Binding a YCII-related domain with a helical minibinder

The surface this binder covers on its target, a YCII-related domain-containing protein, has two parts. One is a helical stretch rich in charged side chains, and the other is the end of a strand and the loop that follows it. The binder, 84 residues long, lays its second and third helices across them.

The target sequence is: MFIVTVTYTAPLEDVEPLRPAHGDWLKQQIARRTLLVAGRQKALTGGVYLAPQMPVEDLGRLLATDPYVVGGVADHTVTEFTPHLVVPGLEALTVYE

The starting binder sequence is: GLEELIKIIKKLIKIAEKVIKETGNKEFKEKLRNIIIVFKYIIKEIKEGGNPEEIIDYYRIIADYLKDVLEEAEEEKKTGKDNN

Predicted structure:
């Protein structure tokens, strides 16, 4: 799985006009299950996504379509991890190769 | 409905502006200025007929953050007075 950290690289005056398009993009990824969770960082500094296991190149291509990235107001940092432990009901997140 | 939310947000902006004038802490000033910017965009979305559920959810996030910043500012005052 992947943690994607989103960091704003522009003032909020430049970010807020893109927020509706970004929100629509997030809803699309949640509906497609290419993202599982998306949230805002406290202090209005960016966001965090949880992405399921996929080829990292496919994640990179997906993230390049984020309106915040297309609009040049945010950068993404990606951390890959293996979910060994999950709460009951989230067993589908565990990946067995 | 959302007209009452505009009145509430305008009051919160005035509170934030007052704290900006009173604090010597540049970090609190910058956090409060950012909060005001987002509140102004929420008012704009209300006036443009944006989705009420999404507007209310975003308002709650920003209002909660304002509360945290104001509490931090009060704690700094208490810590400074206690240390002096």
């Amino acid at each position: 799985m992947f943690i994607v950290t989103v960091t704003y690289t522009a003032p909020l005056e430049d970010v807020e006009p893109l927020r509706p398009a970004h929100g629509d993009w997030l809803k699309q990824q949640i509906a497609r299950r290419t993202l599982l969770v998306a949230g805002r960082q406290k202090a209005l500094t960016g966001g965090v996504y949880l992405a399921p296991q996929m080829p990292v190149e496919d994640l990179g291509r997906l993230l390049a379509t984020d309106p915040y990235v297309v609009g040049g107001v945010a950068d993404h940092t990606v951390t890959e991890f293996t979910p060994h432990l999950v709460v009951p009901g989230l067993e589908a997140l565990t990946v067995y190769e | 409905g959302l007209e009452e939310l505009i009145k509430i947000i305008k009051k919160l902006i005035k509170i934030a502006e007052k704290v900006i004038k009173e604090t010597g802490n540049k970090e609190f000033k910058e956090k409060l200025r950012n909060i005001i910017i987002v509140f102004k965009y929420i008012i704009k979305e209300i006036k443009e007929g944006g989705n009420p559920e999404e507007i209310i959810d975003y308002y709650r996030i920003i209002a909660d953050y304002l509360k945290d910043v104001l509490e931090e500012a009060e704690e700094e005052k208490k810590t400074g007075k206690d240390n002096n």

Every structure and every effect on binding described here comes from computational prediction rather than measurement. Each mutant is made from, and compared with, the working design, meaning the best design so far.

Is the I37Q mutant predicted to bind the target less well than the starting design? Yes, far less well. I37, on the binder's second helix, rests against target E13, and with glutamine there the binder cannot be placed reliably on the target. That leaves no new contacts to interpret, though it suggests that a nonpolar side chain matters here. I37 stays.

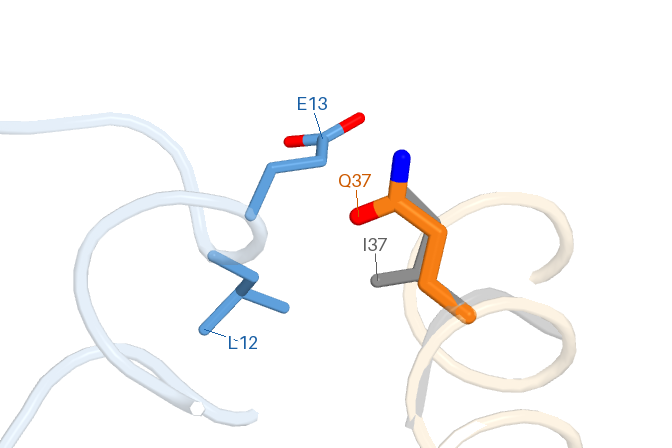
I37Q overlaid on the earlier design's pose near target L12 and E13, with the old side chain in gray, the new one in orange and target residues in blue. Only one of the repeated predictions is pictured each time, with dashes for its possible hydrogen bonds; some don't hold up in repeat predictions, and the text doesn't count them.

If Y41S were adopted, would it be worth keeping? Yes, predicted binding improves. The tyrosine, on the second helix, lies against target E16 and P17. Serine gives up the proline but still touches E16 and now hydrogen bonds to it, while binder Y65 gains contact with target K42. A small polar side chain may let the binder settle more comfortably. Y41S enters the working design.

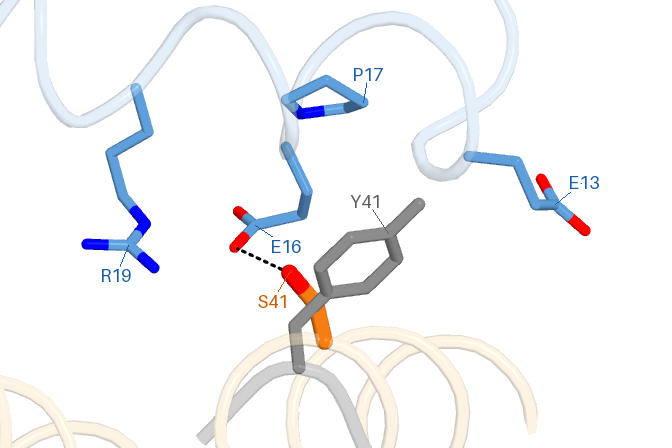
Y41S, shown with target E13, E16, P17 and R19.

Would you expect I62T to loosen the binder's hold? No, the modelled hold is about the same. Position 62, on the third helix, only grazes target L44 as either isoleucine or threonine. Elsewhere, binder S41 gains a hydrogen bond to target R19, binder D64 forms a salt bridge with target K42, and binder E54 is no longer close to the like charge of target D24. These shifts look helpful, yet bring no clear benefit, so I62 is retained.

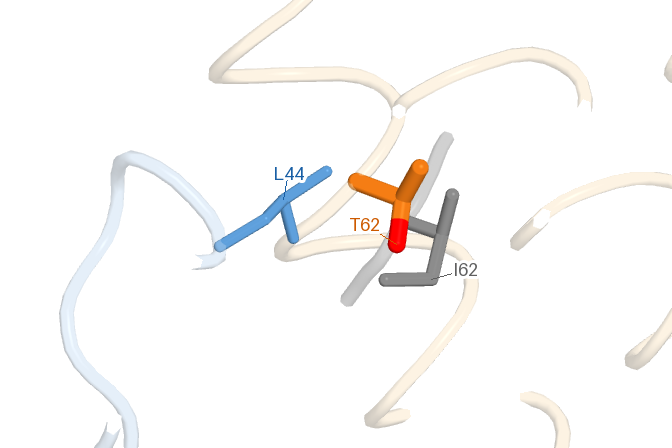
I62T beside target L44.

Is binding impaired by I61Y? Not at all; it is predicted to be enhanced. The isoleucine, on the third helix, hardly reaches target R40. Tyrosine lies against target R40, Q41 and L44 and hydrogen bonds to the backbone of Q41, and binder D57 gains a salt bridge with R40. The longer aromatic side chain probably fills space left open beside the target's loop. I61Y is carried forward with Y41S.

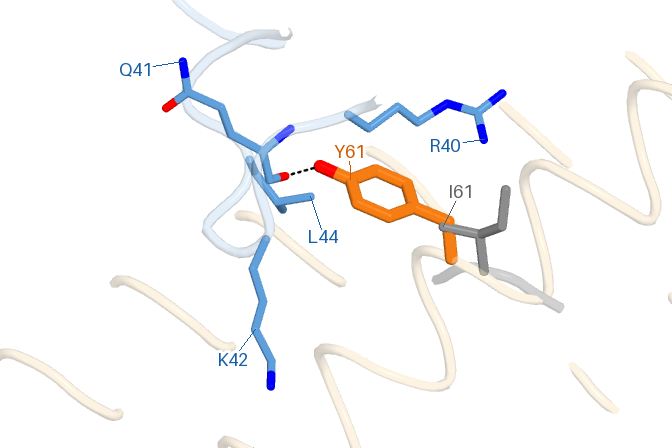
I61Y, shown with target R40, Q41, K42 and L44.

Does the E45Q mutant bind less well than the working design? Yes, it is computed to bind less well. E45, on the second helix, forms a salt bridge with target R19. Glutamine has nearly the same shape and still hydrogen bonds to that arginine, but it is neutral, so the lost charge is the likely cause. The glutamate stays.

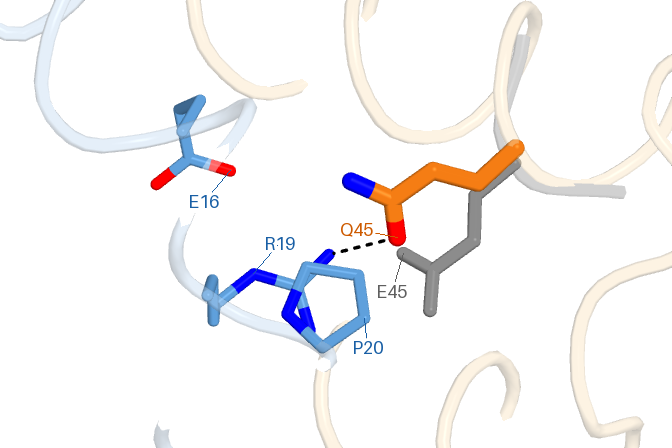
E45Q near target E16, R19 and P20.

Would I35Y be worth keeping for the sake of binding? No, predicted binding declines sharply. I35, on the second helix, only brushes target L44, yet the tyrosine mutant has no dependable bound arrangement. So faint a contact does not explain the loss. Perhaps the bulky ring crowds the interface or disturbs the binder's own helices. The replacement is dropped.

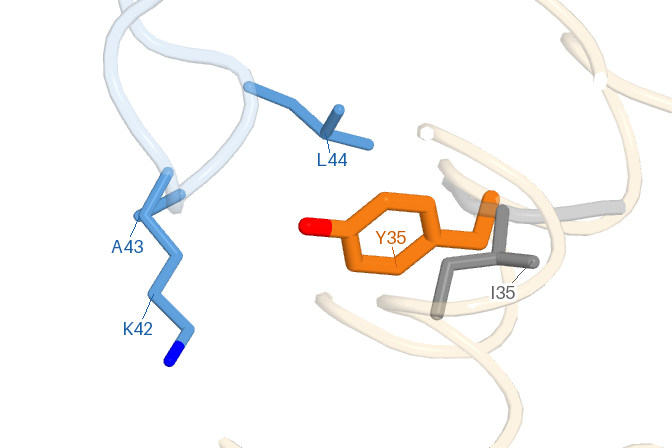
I35Y overlaid on the earlier design's pose, with target K42, A43 and L44.

Would you expect E45D to weaken the hold on the target? No, the predicted hold is essentially unchanged. Aspartate is shorter than glutamate by one methylene group, but it keeps the salt bridge with target R19. Taken with E45Q, this suggests that charge matters more here than exact reach. With no clear gain, the working design keeps E45.

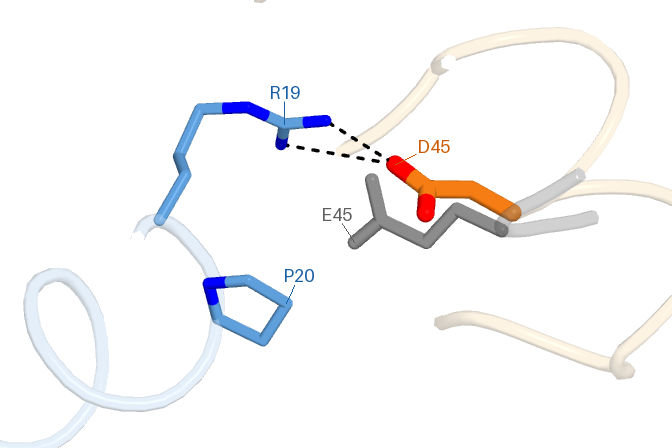
E45D beside target R19 and P20.

Is binding impaired by E54D? No, the computed binding is stronger. E54, on the third helix, rests against target K27 and forms a salt bridge with it, while sitting near the negative charge of target D24. Aspartate loses the packing, keeps the salt bridge and remains near D24. The contacts do not account for the gain, although a shorter side chain may give up less freedom when it pairs with the lysine. E54D joins Y41S and I61Y.

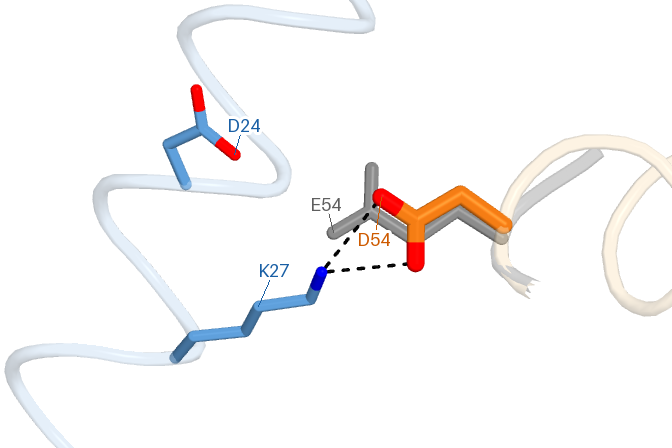
E54D, shown with target D24 and K27.

Does the N51D mutant bind less well than the working design? No, it is predicted to bind about as well. N51 sits in a binder loop and makes no lasting contact with the target. Aspartate adds a salt bridge with target K27, but that lysine already pairs with binder D54, which may be why another partner adds little. N51 is retained.

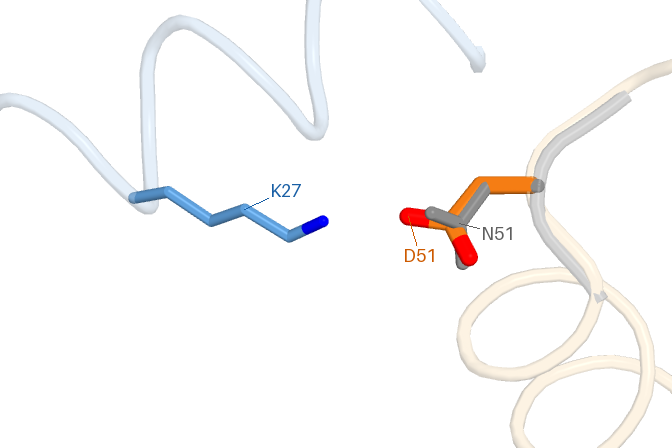
N51D beside target K27.

If N34G were adopted, would it be worth keeping? No, modelled binding falls steeply. N34, on the second helix, leans against target L12, and the glycine mutant has no trustworthy placement on the target. Glycine offers no side chain to cover the leucine and also tends to destabilize helices, so either effect could be responsible. N34 stays.

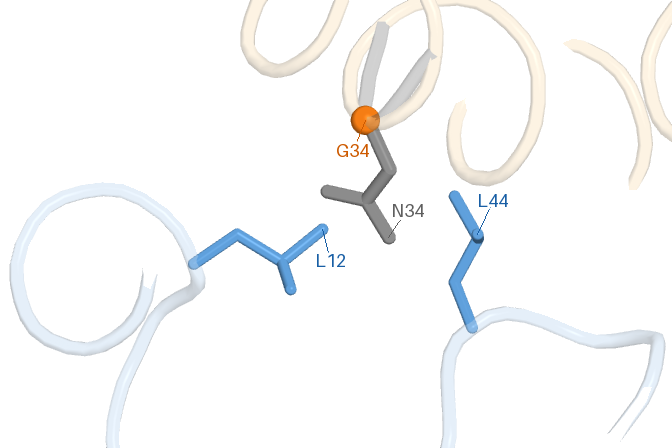
N34G overlaid on the earlier design's pose, with target L12 and L44.

Would you expect V38Y to loosen the binder's hold? Yes, the predicted hold loosens greatly. V38, on the second helix, sits against target E16. Tyrosine keeps that contact and also reaches target L12 and L44. Meanwhile binder E45 comes against target P20, and binder Y65 loses its contact with target K42. The ring touches more of the target, but it may act as a wedge that shifts the rest of the interface. The valine is kept.

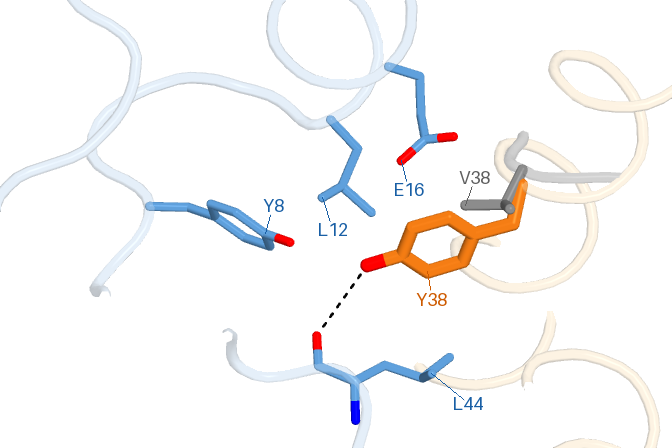
V38Y, shown with target Y8, L12, E16 and L44.

Is binding impaired by Y58D? Yes, it is predicted to be severely impaired. Y58, on the third helix, hydrogen bonds to target E16 and lies against E16, R19 and R40, spanning both parts of the site. Aspartate still touches R19 and forms salt bridges with both arginines, but it loses E16, and binder D57 loses its own bridge to R40. The new charge pairs apparently cannot replace the ring's broad surface and its hydroxyl. Y58 stays.

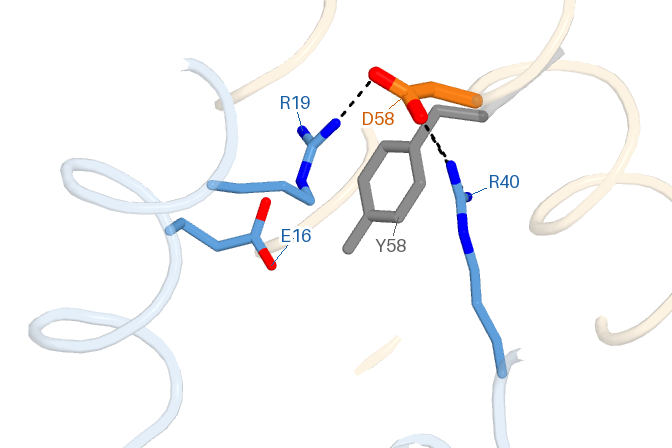
Y58D among target E16, R19 and R40.

Does the E45M mutant bind less well than the working design? Yes, its modelled binding is weaker. Where glutamate pairs with target R19, methionine finds no consistent contact with the target. Both neutral replacements at this position fall behind while aspartate holds level, which supports the idea that R19 needs an acidic partner. E45 is again retained.

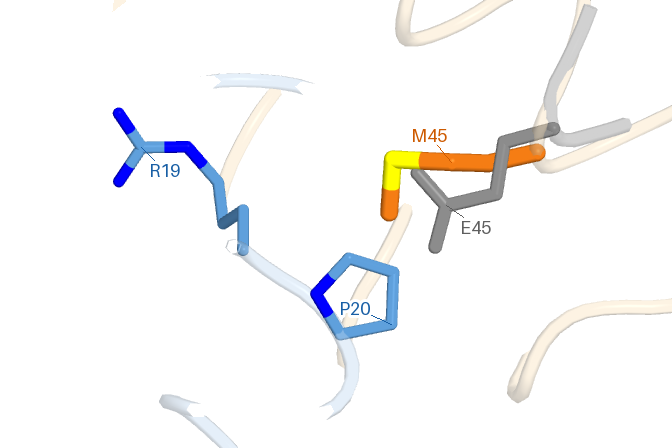
E45M near target R19 and P20.

Would Y58R be a replacement worth adopting? No, computed binding declines by a wide margin. Arginine trades the tyrosine's hydrogen bond to target E16 for a salt bridge, but it puts a positive charge against target R19 and no longer covers target R40. Binder D54 is no longer close to target D24, which evidently does not compensate. Since either charge does badly at position 58, a neutral aromatic ring seems better suited to this mixed patch, and the tyrosine remains.

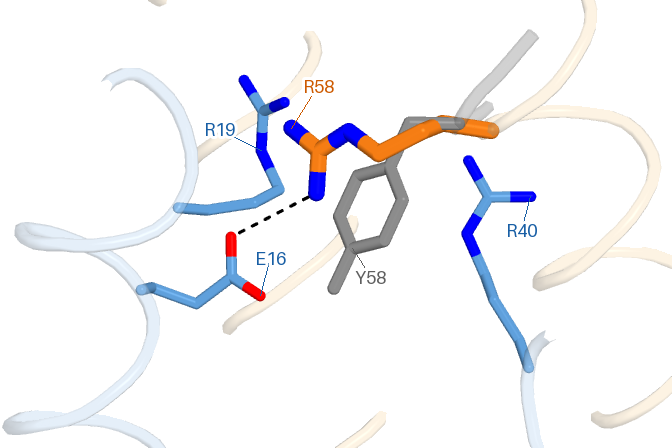
Y58R, shown with target E16, R19 and R40.

Would you expect S41R to loosen the hold on the target? Yes, the predicted hold is far looser. Serine tucks against target E16 and hydrogen bonds to it. Arginine might seem a natural partner for that glutamate, but the mutant's position on the target becomes uncertain. As serine also outperforms tyrosine here, limited room is a plausible reason, perhaps compounded by repulsion from target R19. S41 stays.

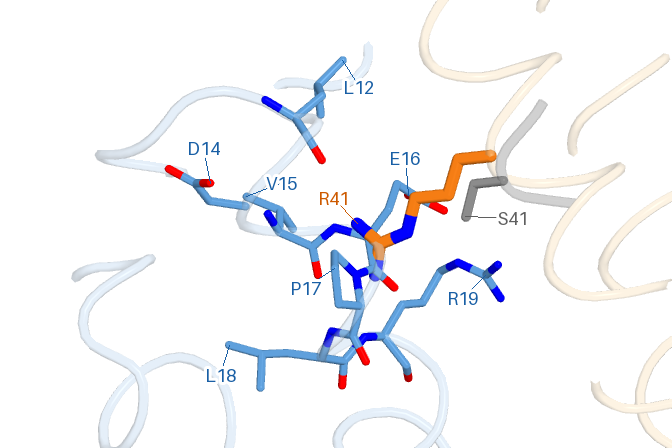
S41R overlaid on the earlier design's pose, with target L12, E16, P17 and R19 among the residues drawn.

Is binding impaired by Y65W? Yes, the computed loss is large. Y65, on the third helix, lies across K42, A43 and L44 of the target's loop. Tryptophan touches the same residues, but binder Y61, one helical turn away, loses its contact with L44. The larger ring may crowd its neighbour, though this small change in contacts hardly explains so large a drop. The tyrosine is kept.

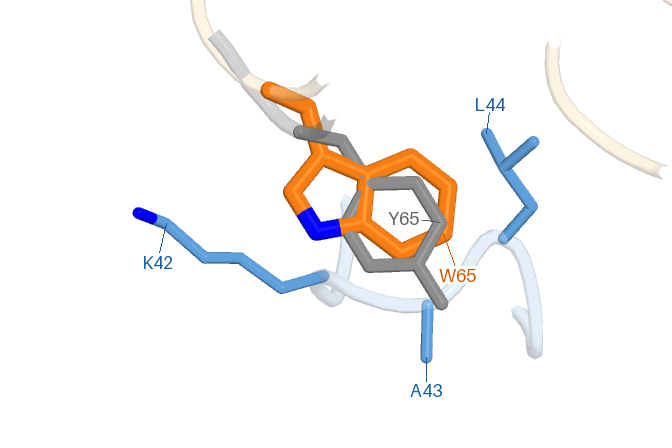
Y65W beside target K42, A43 and L44.

Which design comes out best? It is the one carrying Y41S+I61Y+E54D. It is predicted to bind far better than the starting design, and its interface is modelled with confidence.

Its sequence is: GLEELIKIIKKLIKIAEKVIKETGNKEFKEKLRNIIIVFKSIIKEIKEGGNPEDIIDYYRYIADYLKDVLEEAEEEKKTGKDNN

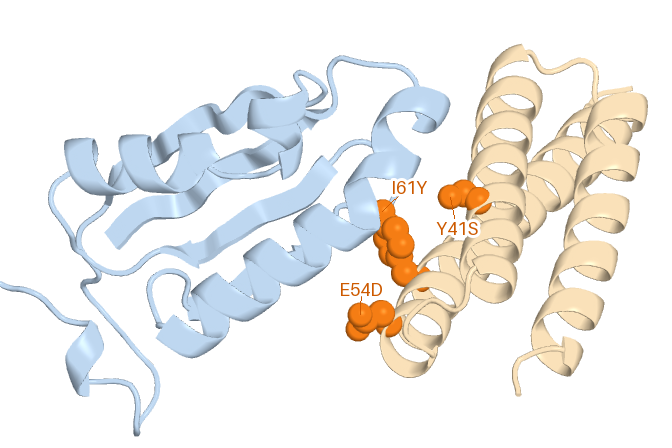
The whole final complex, with the target in pale blue, the binder in pale orange and the side chains of Y41S+I61Y+E54D as orange spheres.

What, then, does this target want from a binder? On the binder's third helix, the predictions favor a row of tyrosines: Y58 spanning target E16, R19 and R40, Y61 reaching the backbone of target Q41, and Y65 covering the target's loop from K42 to L44. On the second helix they favor modest side chains: N34 against target L12, nonpolar I37 against target L12 and E13, and compact V38 and small, polar S41 against target E16.

Around these, the predictions favor acidic binder residues facing the target's positive charges. Either glutamate or aspartate serves at position 45 opposite target R19, and aspartate is preferred at 54 opposite target K27. Binder D57 pairs with target R40, and binder D64 and D68 with target K42, although no mutant tests those positions directly.

What should a binder avoid? The predictions argue against extra bulk at binder positions 35, 38, 41 and 65, glycine at 34, glutamine at 37, a neutral residue at 45 and a charge of either sign at 58. They also caution against judging a replacement by its new contacts alone, since an added salt bridge can bring no gain, or accompany a large loss when it replaces a well-fitting ring.